Q: What is the target, and where does the binder sit on it?

A: It is an alpha/beta fold family hydrolase from Hydrogenophaga intermedia, possibly just one domain of the protein. The site is a beta strand open to backbone pairing, flanked by a largely hydrophobic surface of strands and helices. All structures and outcomes here are computed predictions, not measurements.

Q: The target sequence is: MASEALHMARAGKGDPLVMVHGYLGGSSQWTAELQALGAHLDVIAPDLPGFGKSRHLTSPDRIEGYASAVLHALDQLGVQRFHLLGHSMGGMIVQEMVRLAPTRVDRLVLYGTGPLGLLPGRFETMERSRERLAEDGVSSFSVQ

The starting minibinder, 64 residues long, is: MVRAYFLRNEDGEVVALAVFLGGDSSVPVKLARALNLTVERRDVTREEFRRYVRELFEEGTVTL

Folding the sequences together gives this model.
């Protein structure tokens, strides 16, 4: 079951930075960041399976599937070590990438992410995310 | 204003940043425990946070 290659928006040279979009997003959400950060970094923004220009690929039903797909795509590009930024659902995905491959991630940014928890975190409904916001003061868009 | 979390290694370098929707979160504490980091919380503007993100990636740490 070889994965077809994920579409990647990519700009710049230097240390790799991987930017992971969230639910309802795509690599196109990073256009300004590719331009700005690409001045000093090799910025890579995948379209997750089922999103953007990877919309023809089957979406995983769990965060772990997205994390594995991104790591596999980076392996195919020969990108072994990288910085990570994740937005919203993408923040959950990058946390799982750190769990799976901790020595490959140099610096990490979580932006607008709901709590995944370092296991047993799972995808959750919008209602559960809202309940956790009320309890923990955290807003999350973990949408299945 | 956003509530930002700065995660520091044993050498005092900021190695991770986080902002969450809606306010305080237990996630930075759980993440810091898993990665052996300490947490500093600070309210910053969105513009300041973007600058800290650039600094982290370009310089490898953030000076507050």
């Amino acid at each position: 079951m070889a994965s077809e290659a994920l579409h990647m928006a990519r700009a710049g040279k230097g240390d790799p930075l991987v930017m992971v979009h969230g639910y309802l997003g795509g690599s196109s959400q990073w256009t300004a960041e590719l331009q700005a950060l690409g001045a000093h970094l090799d910025v890579i923004a995948p379209d997750l399976p089922g999103f953007g220009k990877s919309r023809h690929l089957t979406s995983p039903d769990r965060i772990e599937g997205y994390a594995s797909a991104v790591l596999h795509a980076l392996d195919q590009l020969g990108v072994q070590r990288f910085h990570l930024l994740g937005h919203s659902m993408g923040g959950m995905i990058v946390q799982e990438m750190v769990r799976l491959a901790p020595t490959r991630v140099d610096r990490l940014v979580l932006y607008g992410t709901g709590p995944l928890g370092l296991l047993p975190g799972r995808f959750e409904t919008m209602e559960r995310s809202r309940e956790r916001l009320a309890e923990d003061g955290v807003s999350s868009f973990s949408v299945q | 204003m956003v509530r930002a979390y700065f995660l520091r290694n044993e050498d005092g370098e900021v190695v991770a940043l986080a902002v969450f929707l809606g306010g305080d979160s237990s996630v930075p504490v759980k993440l810091a425990r898993a990665l052996n980091l300490t947490v500093e919380r600070r309210d910053v503007t969105r513009e300041e946070f973007r600058r800290y993100v650039r600094e982290l990636f370009e310089e490898g740490t953030v000076t507050l």

How do they fit together?

A: The binder's second strand pairs with the target's strand, with binder Val15, Leu17 and Val19 making backbone hydrogen bonds along target Leu108, Leu110 and Gly112. The binder's second helix covers the adjoining surface, and its first helix touches target Pro115 and Leu118. Each candidate is made from and compared with the parent, meaning the best design so far.

Q: What does Leu56Tyr do to the binder?

A: It underperforms badly in silico. In the parent, Leu56 of the second helix rests against target Arg107. The candidate has no reliable predicted placement, so the tyrosine's contacts are unknown. A large, rigid ring may fit poorly where leucine lies beside the arginine.

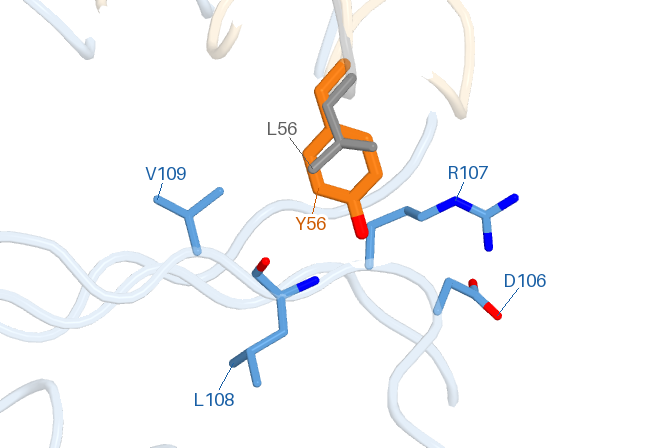
Leu56Tyr laid onto the parent's pose, with the old side chain gray, the new one orange and target residues, including Arg107 and Val109, blue. Here and below, any dashes link polar atoms that lie close in one sampled model; the text counts only contacts that most of the models share.

Q: And Phe57Arg, next door?

A: This is a far poorer predicted binder. Phe57 reaches from the second helix into a patch formed by target Leu17, His83, Leu85, Arg107 and Val109. With arginine, the binding arrangement becomes uncertain. Burying a positive charge among mostly nonpolar groups, beside another arginine, is probably costly.

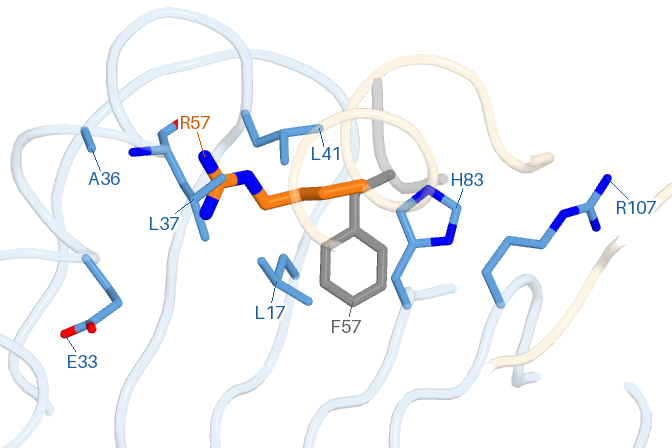
Phe57Arg overlaid on the parent's pose, with target Leu17, Leu37, His83 and Arg107.

Q: How does Gly60Glu fare?

A: It is computed to be unfavorable. Gly60, in the loop after the second helix, hydrogen bonds through its backbone to target Arg107. Glutamate might seem a natural partner for arginine, but no dependable complex emerges. The loop may need a backbone shape that glycine adopts more easily.

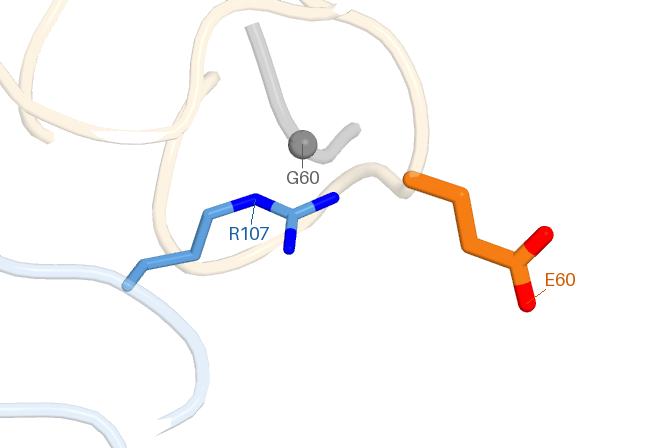
Gly60Glu shown with target Arg107.

Q: What about Phe57His?

A: The candidate underperforms the parent in silico. Histidine keeps a flat ring but is smaller and more polar, and its contacts cannot be assigned with confidence. It probably substitutes poorly for phenylalanine against target Leu17, Leu85 and Val109, so a ring alone seems insufficient.

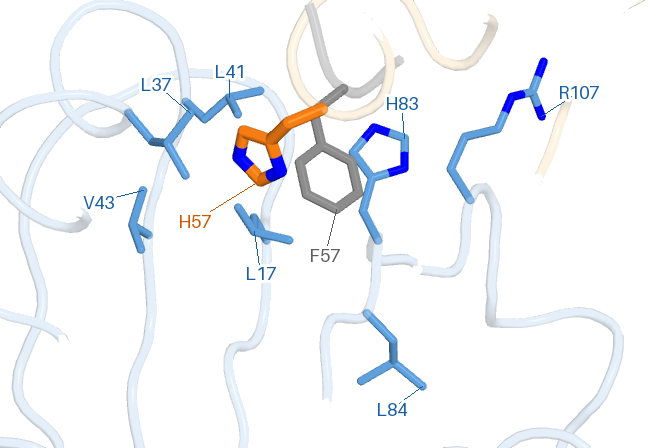
Phe57His superimposed on the parent's pose, near target Leu17, His83 and Arg107.

Q: What happens with Arg54Met + Phe57Tyr?

A: The pair is computed to be strongly unfavorable. In the parent, Arg54 lies against target Leu37, about a helical turn from binder Phe57. The candidate's position on the target is unresolved. Tyrosine's hydroxyl could be hard to accommodate in the nonpolar patch, but losing the arginine may also contribute.

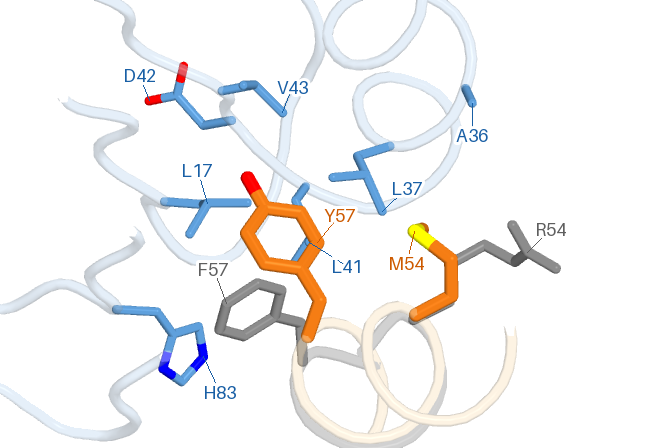
Arg54Met + Phe57Tyr laid onto the parent's pose, with target Leu17, Leu37, Leu41 and His83.

Q: How does Ala16Tyr compare?

A: It gives a poorer predicted binder. Ala16 sits in the pairing strand and touches target Leu108. There is no trustworthy placement with tyrosine, whose bulk may keep the strands from coming close enough to pair.

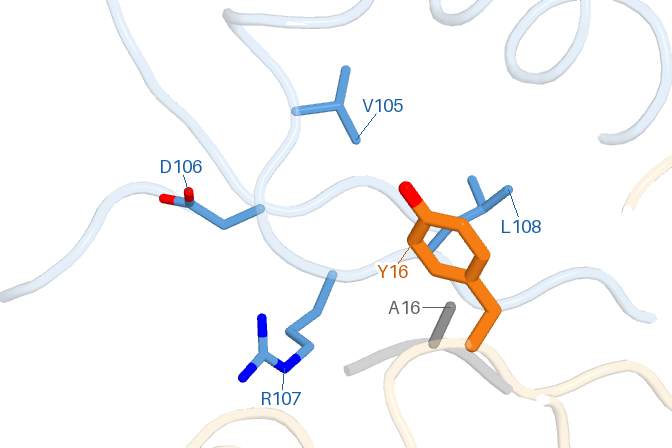
Ala16Tyr beside target Val105, Asp106, Arg107 and Leu108.

Q: And Val27Leu?

A: That change underperforms in silico. Val27, in the first helix, contacts target Pro115, whereas the leucine candidate settles into no clear arrangement. Both side chains are hydrophobic, so the difference may lie in leucine's extra length or different branching.

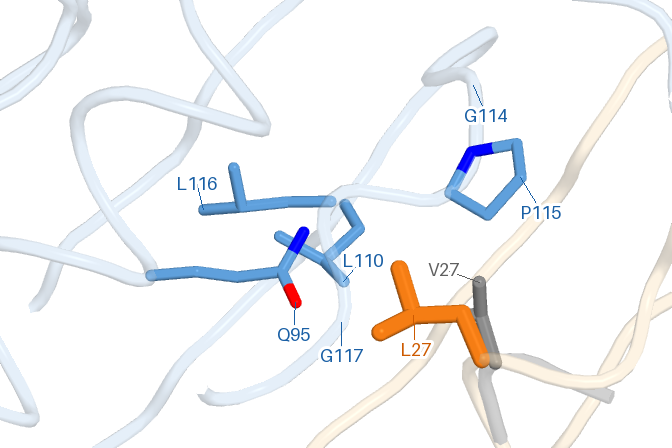
Val27Leu overlaid on the parent's pose, near target Gly114, Pro115 and Leu116.

Q: What comes of Val15Gln?

A: It is about level with the parent in silico and is not carried forward. Val15 leans on target Arg107 and makes a backbone hydrogen bond with target Leu108. Glutamine keeps the bond and loses the packing, while the backbone of binder Val14 gains a hydrogen bond to Arg107. The loss and gain may cancel.

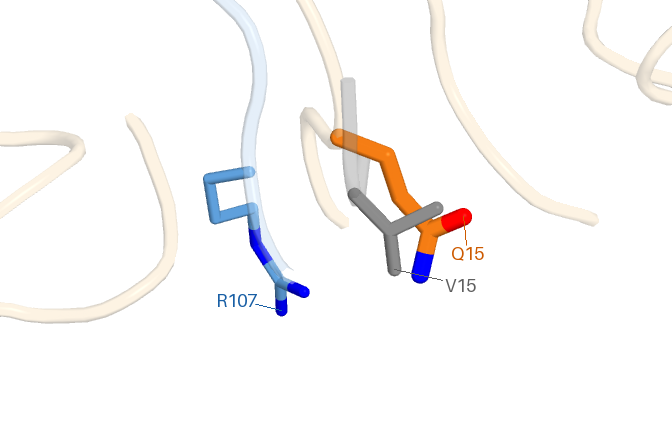
Val15Gln shown with target Arg107.

Q: What about Val15Pro at the same position?

A: Proline is computed to be unfavorable, and the binder's placement becomes doubtful. Proline lacks an amide hydrogen and restricts the backbone, so it plausibly disturbs the pairing with target Leu108 that valine and glutamine both maintain.

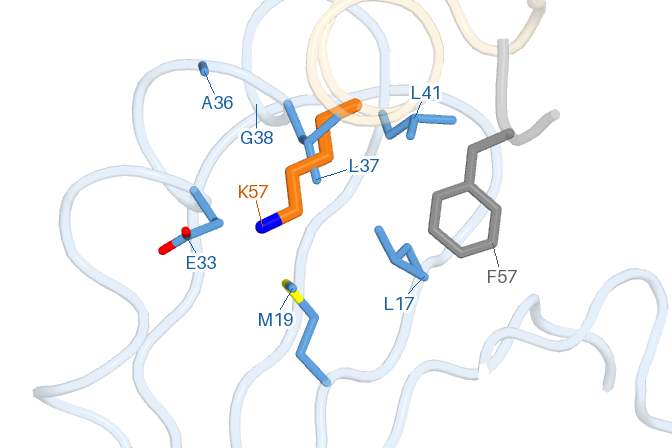
Phe57Lys laid onto the parent's pose, with target Leu17, Leu37 and Leu41.

Q: How does Val14Pro + Phe57His turn out?

A: It is a poorer predicted binder. Val14, in the loop before the pairing strand, only grazes target Arg107, and the candidate's contacts are uncertain. Phe57His underperforms alone, which could account for this result, so the proline's own effect is unclear.

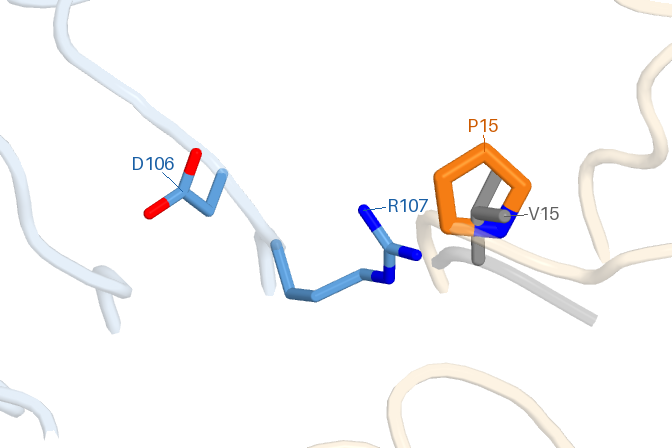
Val15Pro beside target Asp106 and Arg107.

Q: And Phe49Asp + Phe57Lys?

A: This candidate underperforms by a wide margin in silico. In the parent's second helix, Phe49 meets target Tyr111 and Phe57 occupies the nonpolar patch. With both rings replaced by charged groups, no convincing complex is predicted. Lost hydrophobic packing is a likely cause, though the two changes cannot be separated.

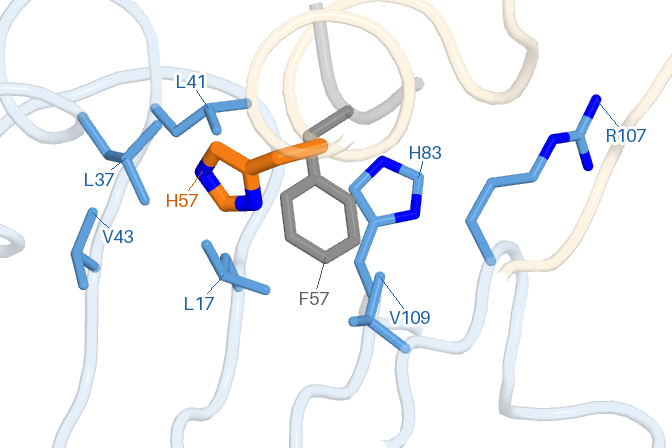
Phe57His from the Val14Pro + Phe57His candidate, laid onto the parent's pose with target Leu17, His83 and Val109.

Q: What does Gly22Pro + Phe57Arg give?

A: The combination is computed to be unfavorable. Gly22 lies in the loop after the pairing strand and has no lasting target contact. The candidate cannot be placed reliably, and arginine in the nonpolar patch is again a plausible reason. The starting design remains the parent.

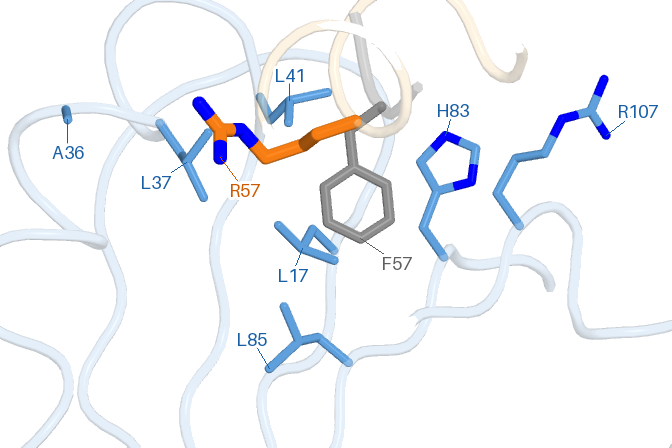
Phe57Arg superimposed on the parent's pose, with target Leu17, His83, Leu85 and Arg107.

Q: How about Gly23Asp?

A: It outperforms the parent by a large margin in silico and becomes the new parent. Neither glycine nor aspartate at this loop position holds a steady contact with the target. The binder shifts, however, and its Leu17 gains packing against target Val109. Aspartate may restrict the loop in a way that seats the strand better, but direct contacts do not explain the gain.

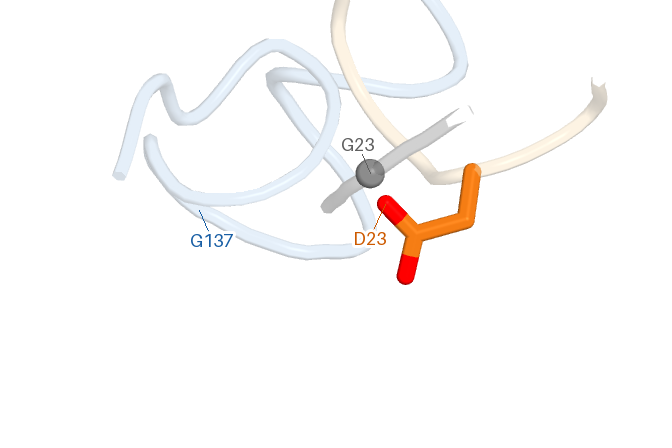
Gly23Asp shown with target Gly137.

Q: What is the effect of Val19Ala + Asn36Asp?

A: The result is a poorer predicted binder than the new parent. Like Val19, alanine hydrogen bonds to the backbone of target Leu110 and Gly112 and touches target Tyr111. Binder position 36, in a loop, has no consistent target contact before or after. The pose moves, and binder Leu21 loses its packing against target Gly112. That loss may matter, but either change could be responsible.

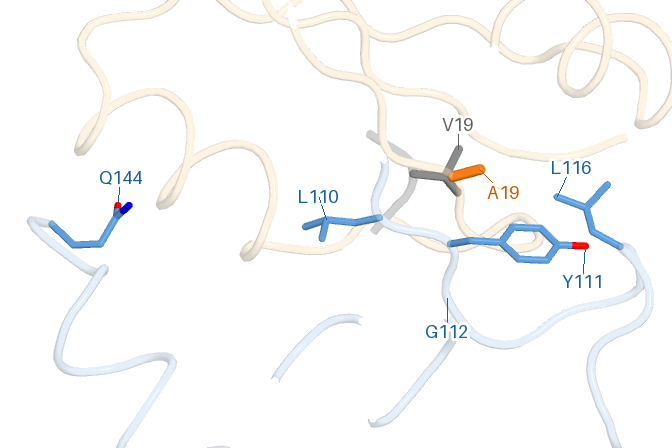
Val19Ala beside target Leu110, Tyr111 and Gly112.

Q: And Ala18Gly + Val19Ser?

A: Together they are computed to be favorable, and both join Gly23Asp in the parent. Ala18 in the pairing strand packs against target Leu110, which glycine only brushes. Ser19 keeps the backbone bonds to target Leu110 and Gly112 but gives up valine's contact with target Tyr111. Reduced packing does not explain an improvement, though the binder shifts, and smaller side chains may let it settle differently. Neither change can be credited alone.

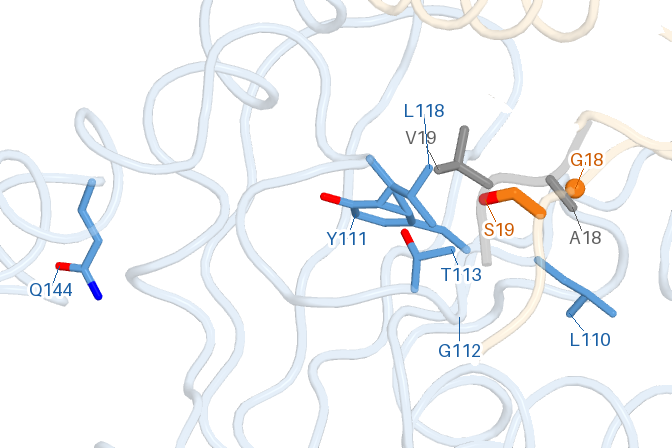
Ala18Gly + Val19Ser with target Leu110, Tyr111, Gly112 and Thr113.

Q: How does Val15Tyr fare?

A: It underperforms in silico, so the parent stays. Tyrosine retains valine's packing against target Arg107 and its backbone bond with target Leu108. The binder moves, and the backbone of its Phe57 gains a hydrogen bond to target His83. These contacts do not account for the decline, though accommodating the larger ring may worsen the overall fit.

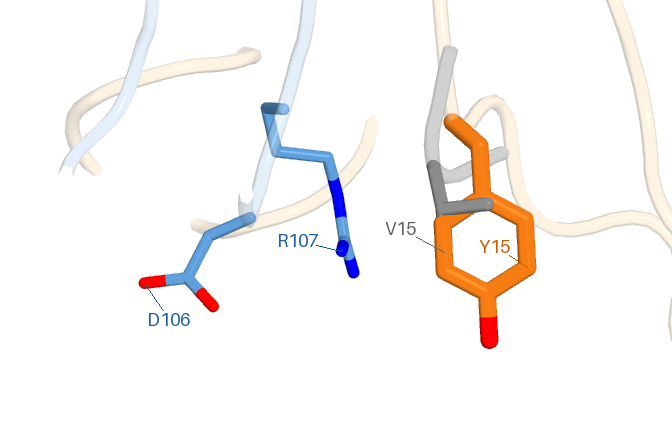
Val15Tyr beside target Asp106 and Arg107.

Q: Which design is best overall?

A: The one carrying Ala18Gly + Val19Ser + Gly23Asp. It is a far better predicted binder than the start, with a confidently modelled interface. Its sequence is: MVRAYFLRNEDGEVVALGSFLGDDSSVPVKLARALNLTVERRDVTREEFRRYVRELFEEGTVTL

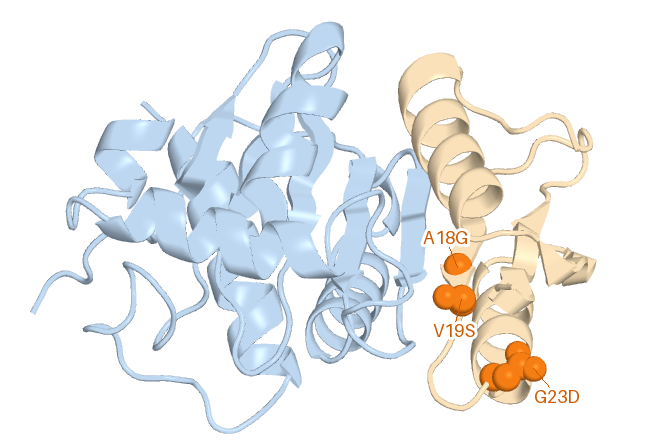
The whole final complex, with the target pale blue, the binder pale orange and the side chains that differ from the start as orange spheres.

Q: What does this target want from a binder?

A: The predictions favor a strand that pairs with target Leu108, Leu110 and Gly112 through the backbone of binder positions 15, 17 and 19. Valine suits position 15, where glutamine is tolerated, and position 16 does better with alanine than with tyrosine. Binder Leu17, Phe20 and Leu21 add hydrophobic packing against target Val109, Leu110 and Thr113, respectively. Gly18 and Ser19 are favored as a pair, and aspartate at loop position 23 brings the largest predicted gain without a steady contact of its own.

On the second helix, the predictions favor phenylalanine at 57 in the nonpolar patch and leucine at 56 against target Arg107, followed by glycine at 60 for its backbone bond to that arginine. Binder Val53, Arg54 and Glu58 complete this face against target Val109, Leu37 and His40. They disfavor charged or more polar replacements for Phe57, tyrosine at 15, 16 or 56, proline at 15, leucine at 27 and glutamate at 60.